Side-chain swaps in a nanobody against a ParD antitoxin

The target is a ParD family antitoxin of a type II toxin-antitoxin system from an unclassified Brevundimonas, or possibly one domain of it: MTQFRLHPVEQAFALAKTGQYRSRSEIARAMEKSGYTMADVNQLEGTSLTRQLNGLCRAAQADMAKTAA

The starting nanobody is: QVQLQESGGGLVQAGGSLRLSCAASGRTFSIALMGWFRQAPGKEREFVAAITLLLGRTNYADSVKGRFTISRDNAKNTVYLQMNSLKPEDTAVYYCAARVMLRSGSYAIYWGQGTQVTVSS

Co-folded model of the target and the binder:
């Protein structure tokens, strides 16, 4: 089933949109627990990608807070 | 939650072509990727091809690279498998699969009923 999964960057974006994670670092840890390698997770490094992922995390959590009220 | 309906299987001579379709219905918004597996009699189900629905990234088993092409139509929630240069060893039941992202961040896999592809020599 290794070939039937998202590319690491796609997986990170999908996780950010769930609202379950606060940052790229939390996403990276979750991905390692689910079988992504360190090489996979290292693809998330970079200033631009970190900014995008953290922004998505914040937006998704804000949306969850609105629906939970 | 998600239902998958395959079509396009049948009998074809070696060297021929077939196009399989898989239409998804139900909670299709949550589908992260779709793909095809196949199972020949007496063999384990094996991966054939996958496509991610947001970015369109594709992945293929070595045995089909260069002969099979997976594609998608997001408006119809449908993926296609174009199978060219078919060989008798491609004979199998082909199953559509969808990996659905749950709110927990985990995945569930949904399977279609399968469609028979038979390649005669």
């Amino acid at each position: 089933m290794t070939q039937f999964r998202l590319h690491p960057v796609e997986q990170a974006f999908a996780l950010a949109k769930t609202g379950q994670y606060r940052s790229r670092s939390e996403i990276a840890r979750a991905m390692e627990k689910s079988g992504y390698t360190m090489a996979d997770v290292n693809q998330l490094e970079g200033t631009s990608l970190t900014r995008q992922l953290n922004g998505l995390c914040r937006a998704a959590q804000a949306d969850m807070a609105k629906t939970a009220a | 939650q998600v239902q998958l309906q395959e079509s396009g299987g049948g009998l074809v001579q070696a060297g021929g072509s077939l196009r399989l379709s898989c239409a998804a219905s139900g909670r299709t918004f949550s589908i992260a990727l779709m793909g095809w597996f196949r199972q020949a009699p007496g063999k384990e189900r094996e991966f054939v091809a996958a496509i991610t629905l947001l970015l369109g990234r594709t992945n293929y088993a070595d045995s089909v690279k260069g002969r099979f092409t997976i594609s998608r139509d997001n408006a119809k929630n449908t993926v296609y498998l174009q199978m060219n240069s078919l060989k008798p060893e491609d004979t199998a039941v082909y199953y559509c699969a969808a990996r659905v992202m749950l709110r927990s961040g985990s995945y569930a896999i949904y399977w279609g009923q399968g469609t028979q592809v038979t390649v005669s020599s």

The site lies at the target's N-terminal end, comprising loop residues from Met1 to His7, a helix from Val9 to Thr18, and Gln20 just beyond. Numbering runs sequentially along each chain, without an antibody scheme. All structures are computed, and every effect comes from comparing predicted interfaces, with nothing measured. Each mutant is built on and judged against the best design so far, the incumbent. Initially this is the starting nanobody, which the model cannot place reliably on the target.

1. L102E, in CDR3, is predicted to be tolerated, with no real change. Neither leucine nor glutamate gives a dependable complex, so there are no contacts to compare, and the incumbent stays.

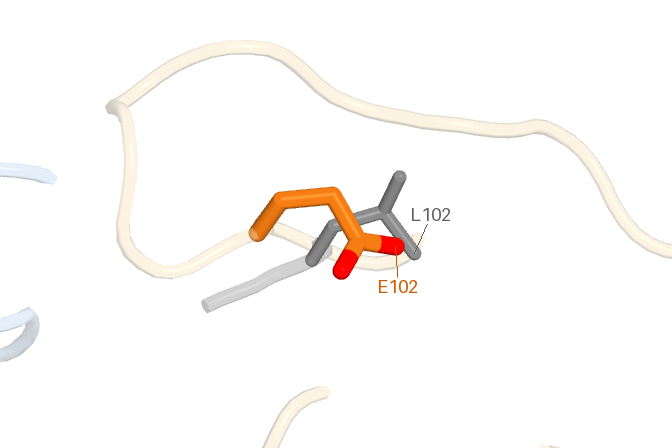
The L102E swap, with no target residue near enough to draw; close-ups show old side chains in gray, new ones in orange and target residues in blue. The close-ups each come from a single predicted structure, whose polar contacts are dashed; a bond that most other predictions lack is treated as absent in the text.

2. L33F, in CDR1, is also predicted to be neutral. Exchanging an aliphatic side chain for a larger aromatic one leaves the placement uncertain, and the swap is not kept.

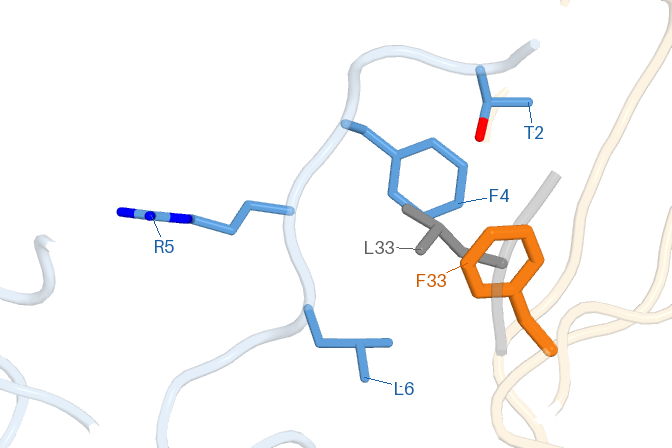
L33F beside target Thr2, Phe4, Arg5 and Leu6.

3. Together, T52R in CDR2 and R99Y in CDR3 are predicted to be damaging. One loop gains a positive charge and the other loses one, but without a trustworthy structure, neither swap can be singled out.

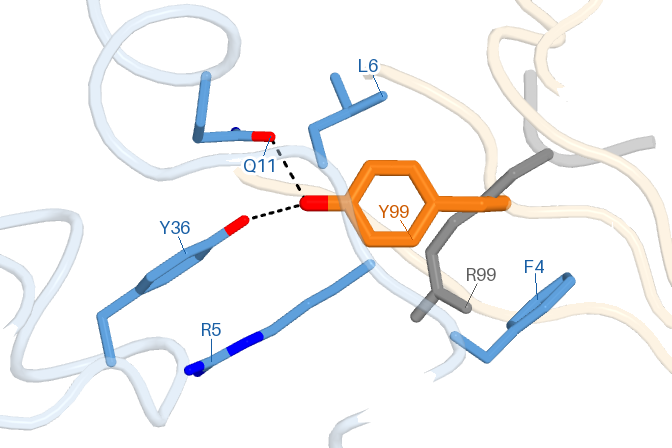
R99Y with target Phe4, Arg5, Leu6, Gln11 and Tyr36.

4. L33E is predicted to be strongly advantageous and becomes the incumbent. A defined complex now appears, in which binder Glu33 rests against target Met1 and hydrogen-bonds to Thr2. A carboxylate can accept hydrogen bonds, as leucine and phenylalanine cannot, and may also suit the positive charge at the start of the modelled target chain.

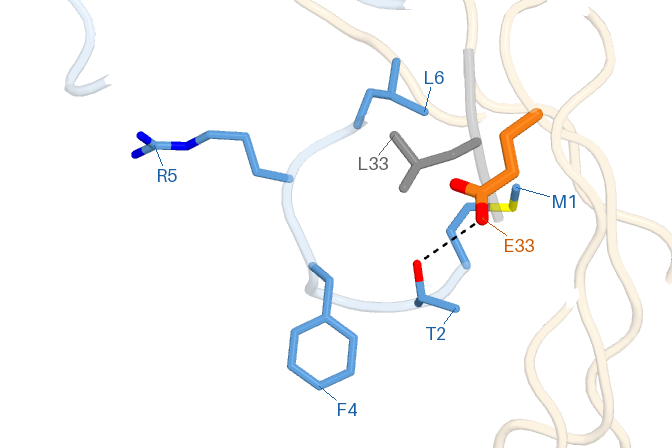
L33E with target Met1, Thr2, Phe4, Arg5 and Leu6.

5. The prediction for L54A, in CDR2, is severely damaging. Binder Leu54 lies against Val9, Glu10 and Phe13 on the target helix, and with alanine the complex becomes uncertain. A methyl group is probably too small to cover this largely hydrophobic patch.

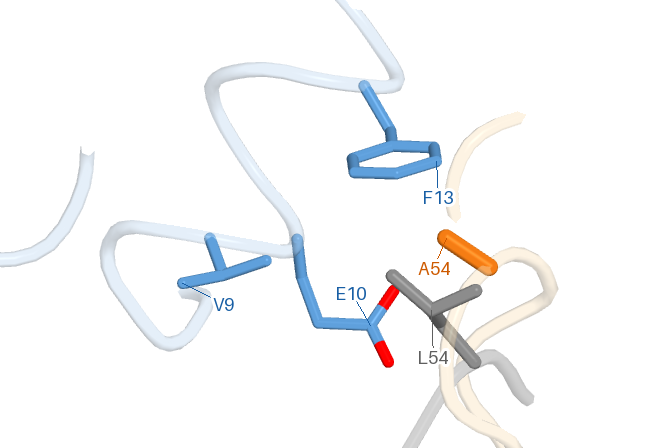
L54A facing target Val9, Glu10 and Phe13.

6. L102E, now on the Glu33 background, is again predicted to be tolerated. Either side chain only grazes target Thr18, suggesting a peripheral position. Binder Phe47 loses contact with target Met1 at no evident cost, and the incumbent stands.

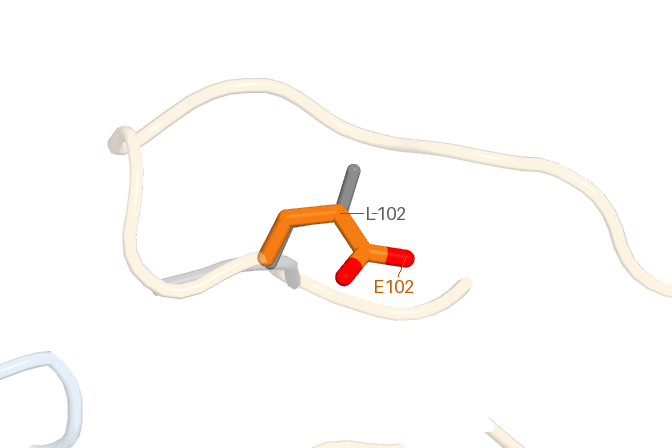
L102E, with no target residue close enough to show.

7. R99H with M101S, both in CDR3, is predicted to be very damaging. In the incumbent, Arg99 touches target Met1 and hydrogen-bonds to the backbone of Thr2 and Phe4, while Met101 covers target Ala14, Leu15 and Thr18. The mutant cannot be placed reliably. Both replacements are shorter, and either could be responsible.

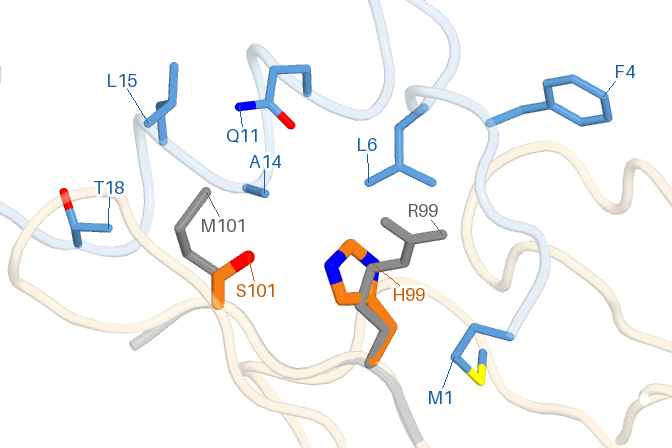
R99H and M101S laid onto the earlier design's pose, near target Met1, Phe4, Ala14, Leu15 and Thr18.

8. G35K in CDR1, A50V in CDR2 and A97M in CDR3 are jointly predicted to be damaging. The small original residues skim target Met1 or Thr2, whereas their replacements make no lasting contact. Binder Ala32 gains target Leu6, but binder Glu33, Phe37 and Arg99 all lose their packing against Met1. The added bulk may crowd out the target's N-terminus, though no single swap can be blamed.

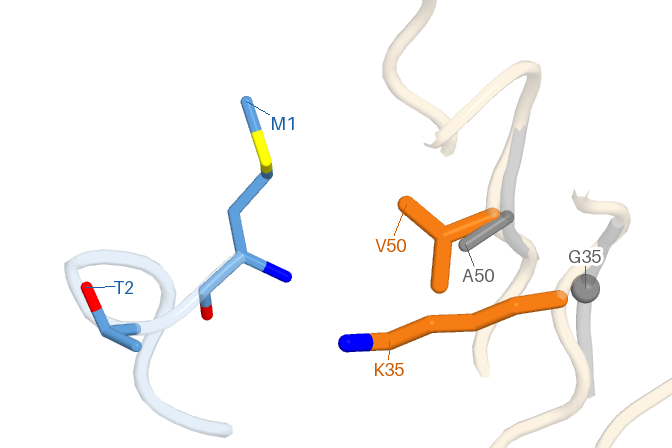
G35K and A50V near target Met1 and Thr2.

9. I109L, in CDR3, is predicted to make little difference. Both isomers lie against target Met1, which binder Ala50 now also contacts. Either hydrophobic shape seems acceptable, and the incumbent is unchanged.

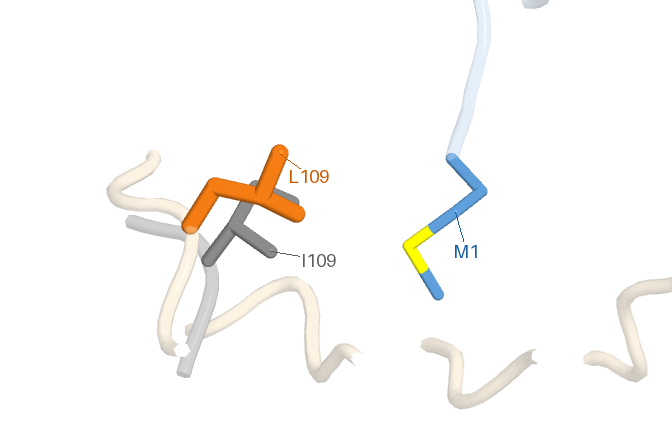
I109L next to target Met1.

10. F29S, in CDR1, is predicted to be advantageous and is carried forward. Serine preserves the binder's backbone hydrogen bond to target Lys17 but gives up the ring's contact with that residue, while binder Thr52 gains target Leu6. The ring is evidently dispensable. Its removal may let the loops settle differently, but the contacts do not fully explain the gain.

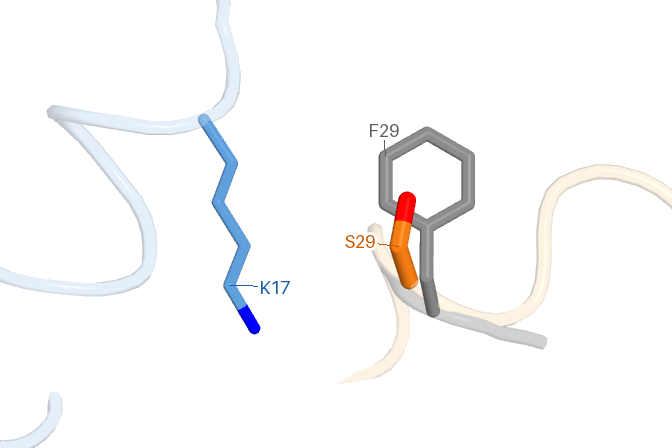
F29S next to target Lys17.

11. For Y107F, in CDR3, the predicted effect is severely damaging. Binder Tyr107 sits against target Leu6 and Gln11 and hydrogen-bonds to Gln11, whereas phenylalanine leaves no dependable complex. Since only the hydroxyl is removed, that hydrogen bond is probably an important anchor.

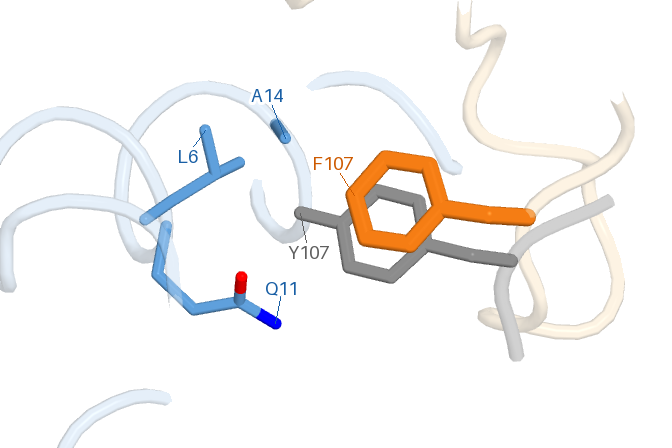
Y107F with target Leu6, Gln11 and Ala14.

12. E33D combined with L102E is predicted to be advantageous, and both swaps enter the incumbent. Binder Asp33 stays against target Met1, and Glu102 remains at the fringe of Thr18. Binder Arg99 gains a hydrogen bond to the Met1 backbone, Ala32 meets target Leu6, and Phe47 shifts from target Thr2 to Phe4. Binder Thr52 and Asn59 lose Leu6 and Thr2, respectively. The earlier neutrality of L102E suggests that the shorter acid drives this repacking, but E33D is not tested alone.

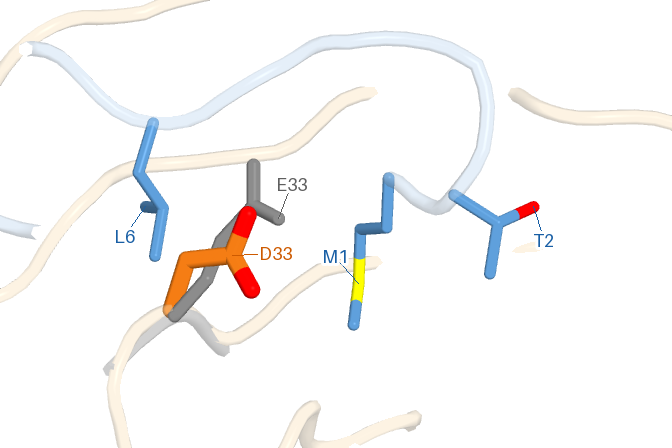
E33D with target Met1, Thr2 and Leu6.

13. M101I is predicted to be damaging. Isoleucine retains target Ala14 and Thr18 but misses Leu15. Binder Tyr107 also loses its packing against target Gln11, although Arg99 picks up Leu6. Methionine's long, flexible side chain probably follows the helix surface better than a shorter, branched one.

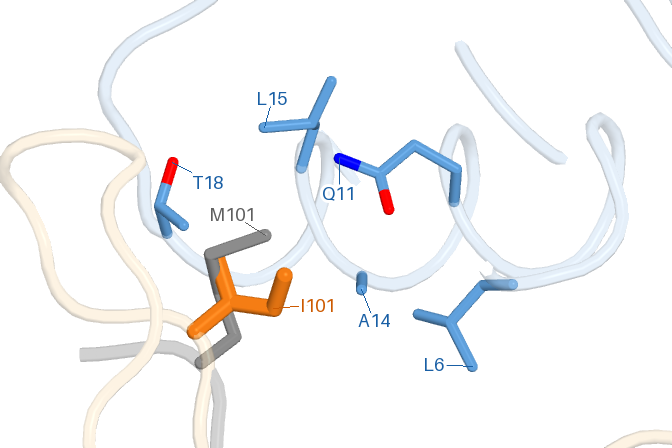
M101I with target Leu6, Gln11, Ala14, Leu15 and Thr18.

14. D33T is predicted to be heavily damaging. Threonine contacts target Phe4 instead of Met1, and its neighbours rearrange: binder Phe37 and Ala50 meet Phe4, Ala50 loses Met1, and Phe47 moves from Phe4 to Gln3. Binder Leu54 also loses target Val9. With leucine, phenylalanine and threonine all faring poorly, position 33 appears to need negative charge, beyond mere polarity.

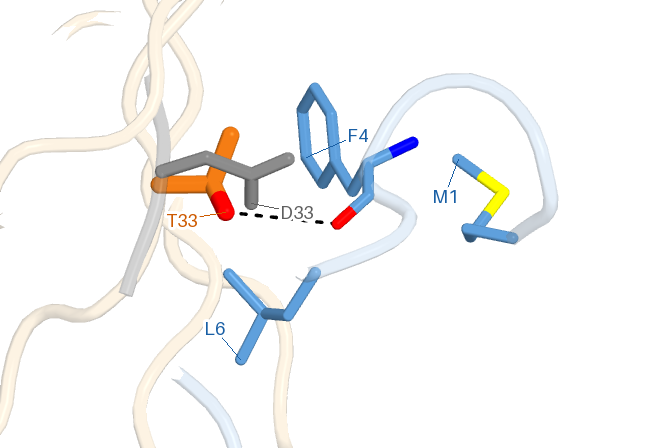
D33T with target Met1, Phe4 and Leu6.

15. G105D, in CDR3, is predicted to be very damaging. Binder Gly105 only brushes target Gln20, yet aspartate makes the whole placement uncertain. So light a contact does not explain the loss; the loop may need glycine's backbone freedom or lack room for a charged side chain.

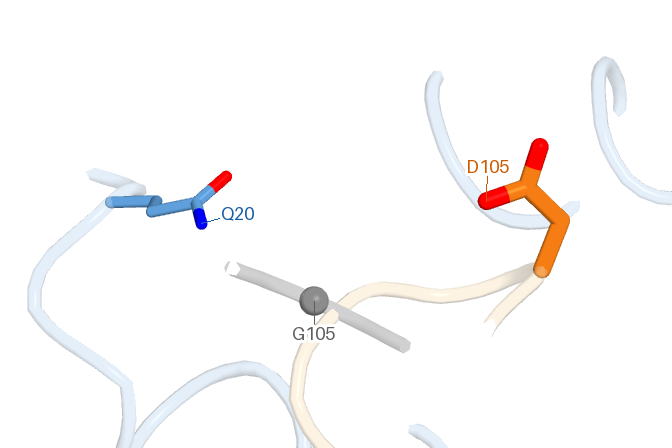
G105D laid onto the earlier design's pose, beside target Gln20.

16. R103Y, in CDR3, is predicted to be tolerated, without gain, and is not kept. The backbone of binder Arg103 hydrogen-bonds to target Gln20, while tyrosine makes only glancing contact with Thr18 and Gln20. Neither that bond nor the positive charge seems essential.

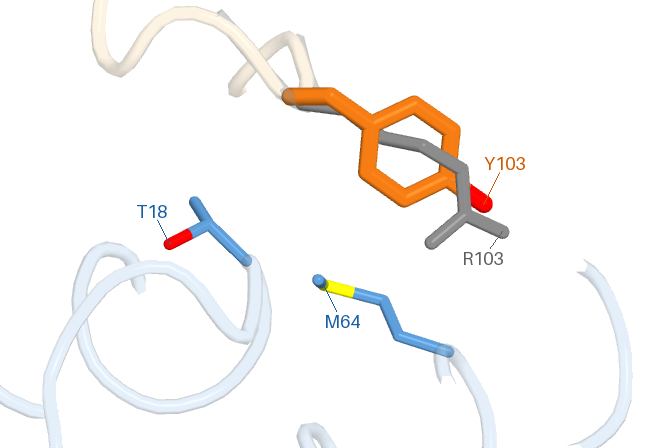
R103Y with target Thr18 and Met64.

17. With L55G, in CDR2, the prediction is severely damaging. Binder Leu55 lies against target His7 and Glu10, and its backbone hydrogen-bonds to Glu10. The glycine mutant has no reliable placement, probably because it both removes the packing surface and loosens the backbone that makes the bond.

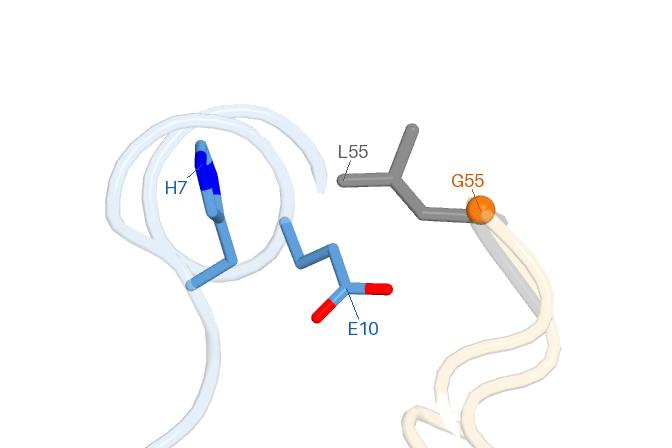
L55G laid onto the earlier design's pose, near target His7 and Glu10.

18. R99L is predicted to be strongly damaging. Binder Arg99 rests against target Met1 and hydrogen-bonds to the backbone of Met1 and Phe4; with leucine, the model no longer settles on a complex. Arginine's reach and hydrogen-bond donors probably secure the target's N-terminal loop, consistent with the poor showing of the mutants containing Tyr99 or His99.

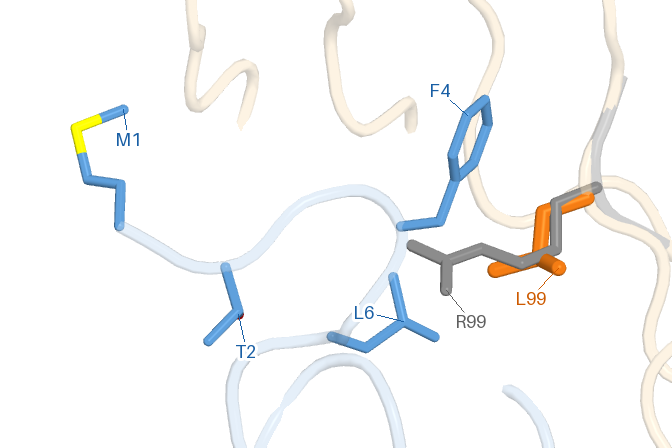
R99L with target Met1, Thr2, Phe4 and Leu6.

19. L53M in CDR2, with S106T and I109L in CDR3, is predicted to be advantageous, and all are retained. Positions 53 and 106 make no persistent target contact before or after, and Leu109 touches target Thr2 as isoleucine does. Binder Phe47 gains target Met1. I109L alone was neutral on an earlier background, so the benefit may arise indirectly through loop shape, but it cannot be assigned to one swap.

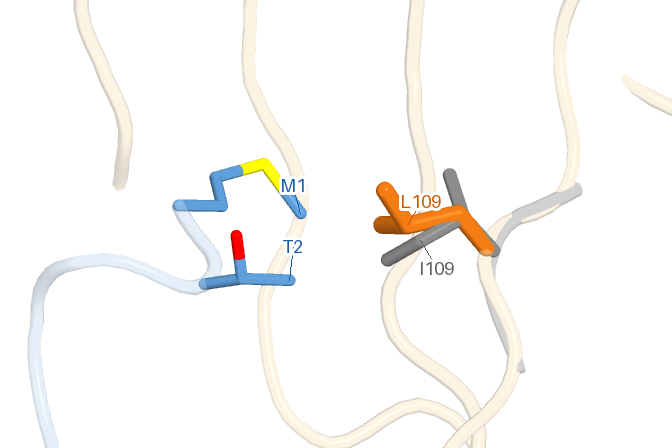
I109L with target Met1 and Thr2.

This last mutant is the best overall, with a confidently modelled interface predicted to be far better than that of the start. It carries F29S, L33D, L53M, L102E, S106T and I109L: QVQLQESGGGLVQAGGSLRLSCAASGRTSSIADMGWFRQAPGKEREFVAAITMLLGRTNYADSVKGRFTISRDNAKNTVYLQMNSLKPEDTAVYYCAARVMERSGTYALYWGQGTQVTVSS

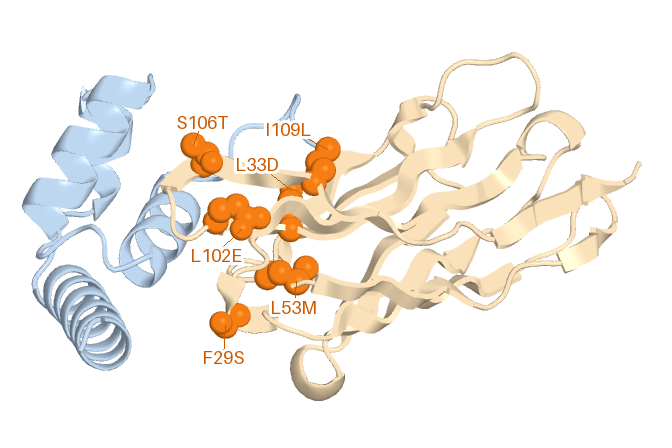
The whole final complex, with the target pale blue, the binder pale orange and side chains that differ from the start as orange spheres.

The predictions favor a binder that holds both the target's N-terminal loop and the helix after it. For the loop, they favor an acid at binder position 33, probably aspartate, and arginine at 99 to bond with the target backbone. Binder Phe37, Phe47 and Ala50 help to seat target Met1, and either leucine or isoleucine serves at 109.

Along the helix, they favor leucine at binder position 54 against Val9 and Phe13, leucine at 55 against His7 and Glu10, and methionine at 101 across Ala14, Leu15 and Thr18. Position 107 calls for tyrosine, with its hydroxyl available to target Gln11. Serine is preferred to phenylalanine at 29, while 102 and 103 accept quite different side chains.

The changes to avoid, on these predictions, are uncharged residues at 33, replacing Arg99, shortening the side chains at 54, 55 or 101, removing the Tyr107 hydroxyl, putting aspartate in place of Gly105, and enlarging positions 35, 50 and 97 together.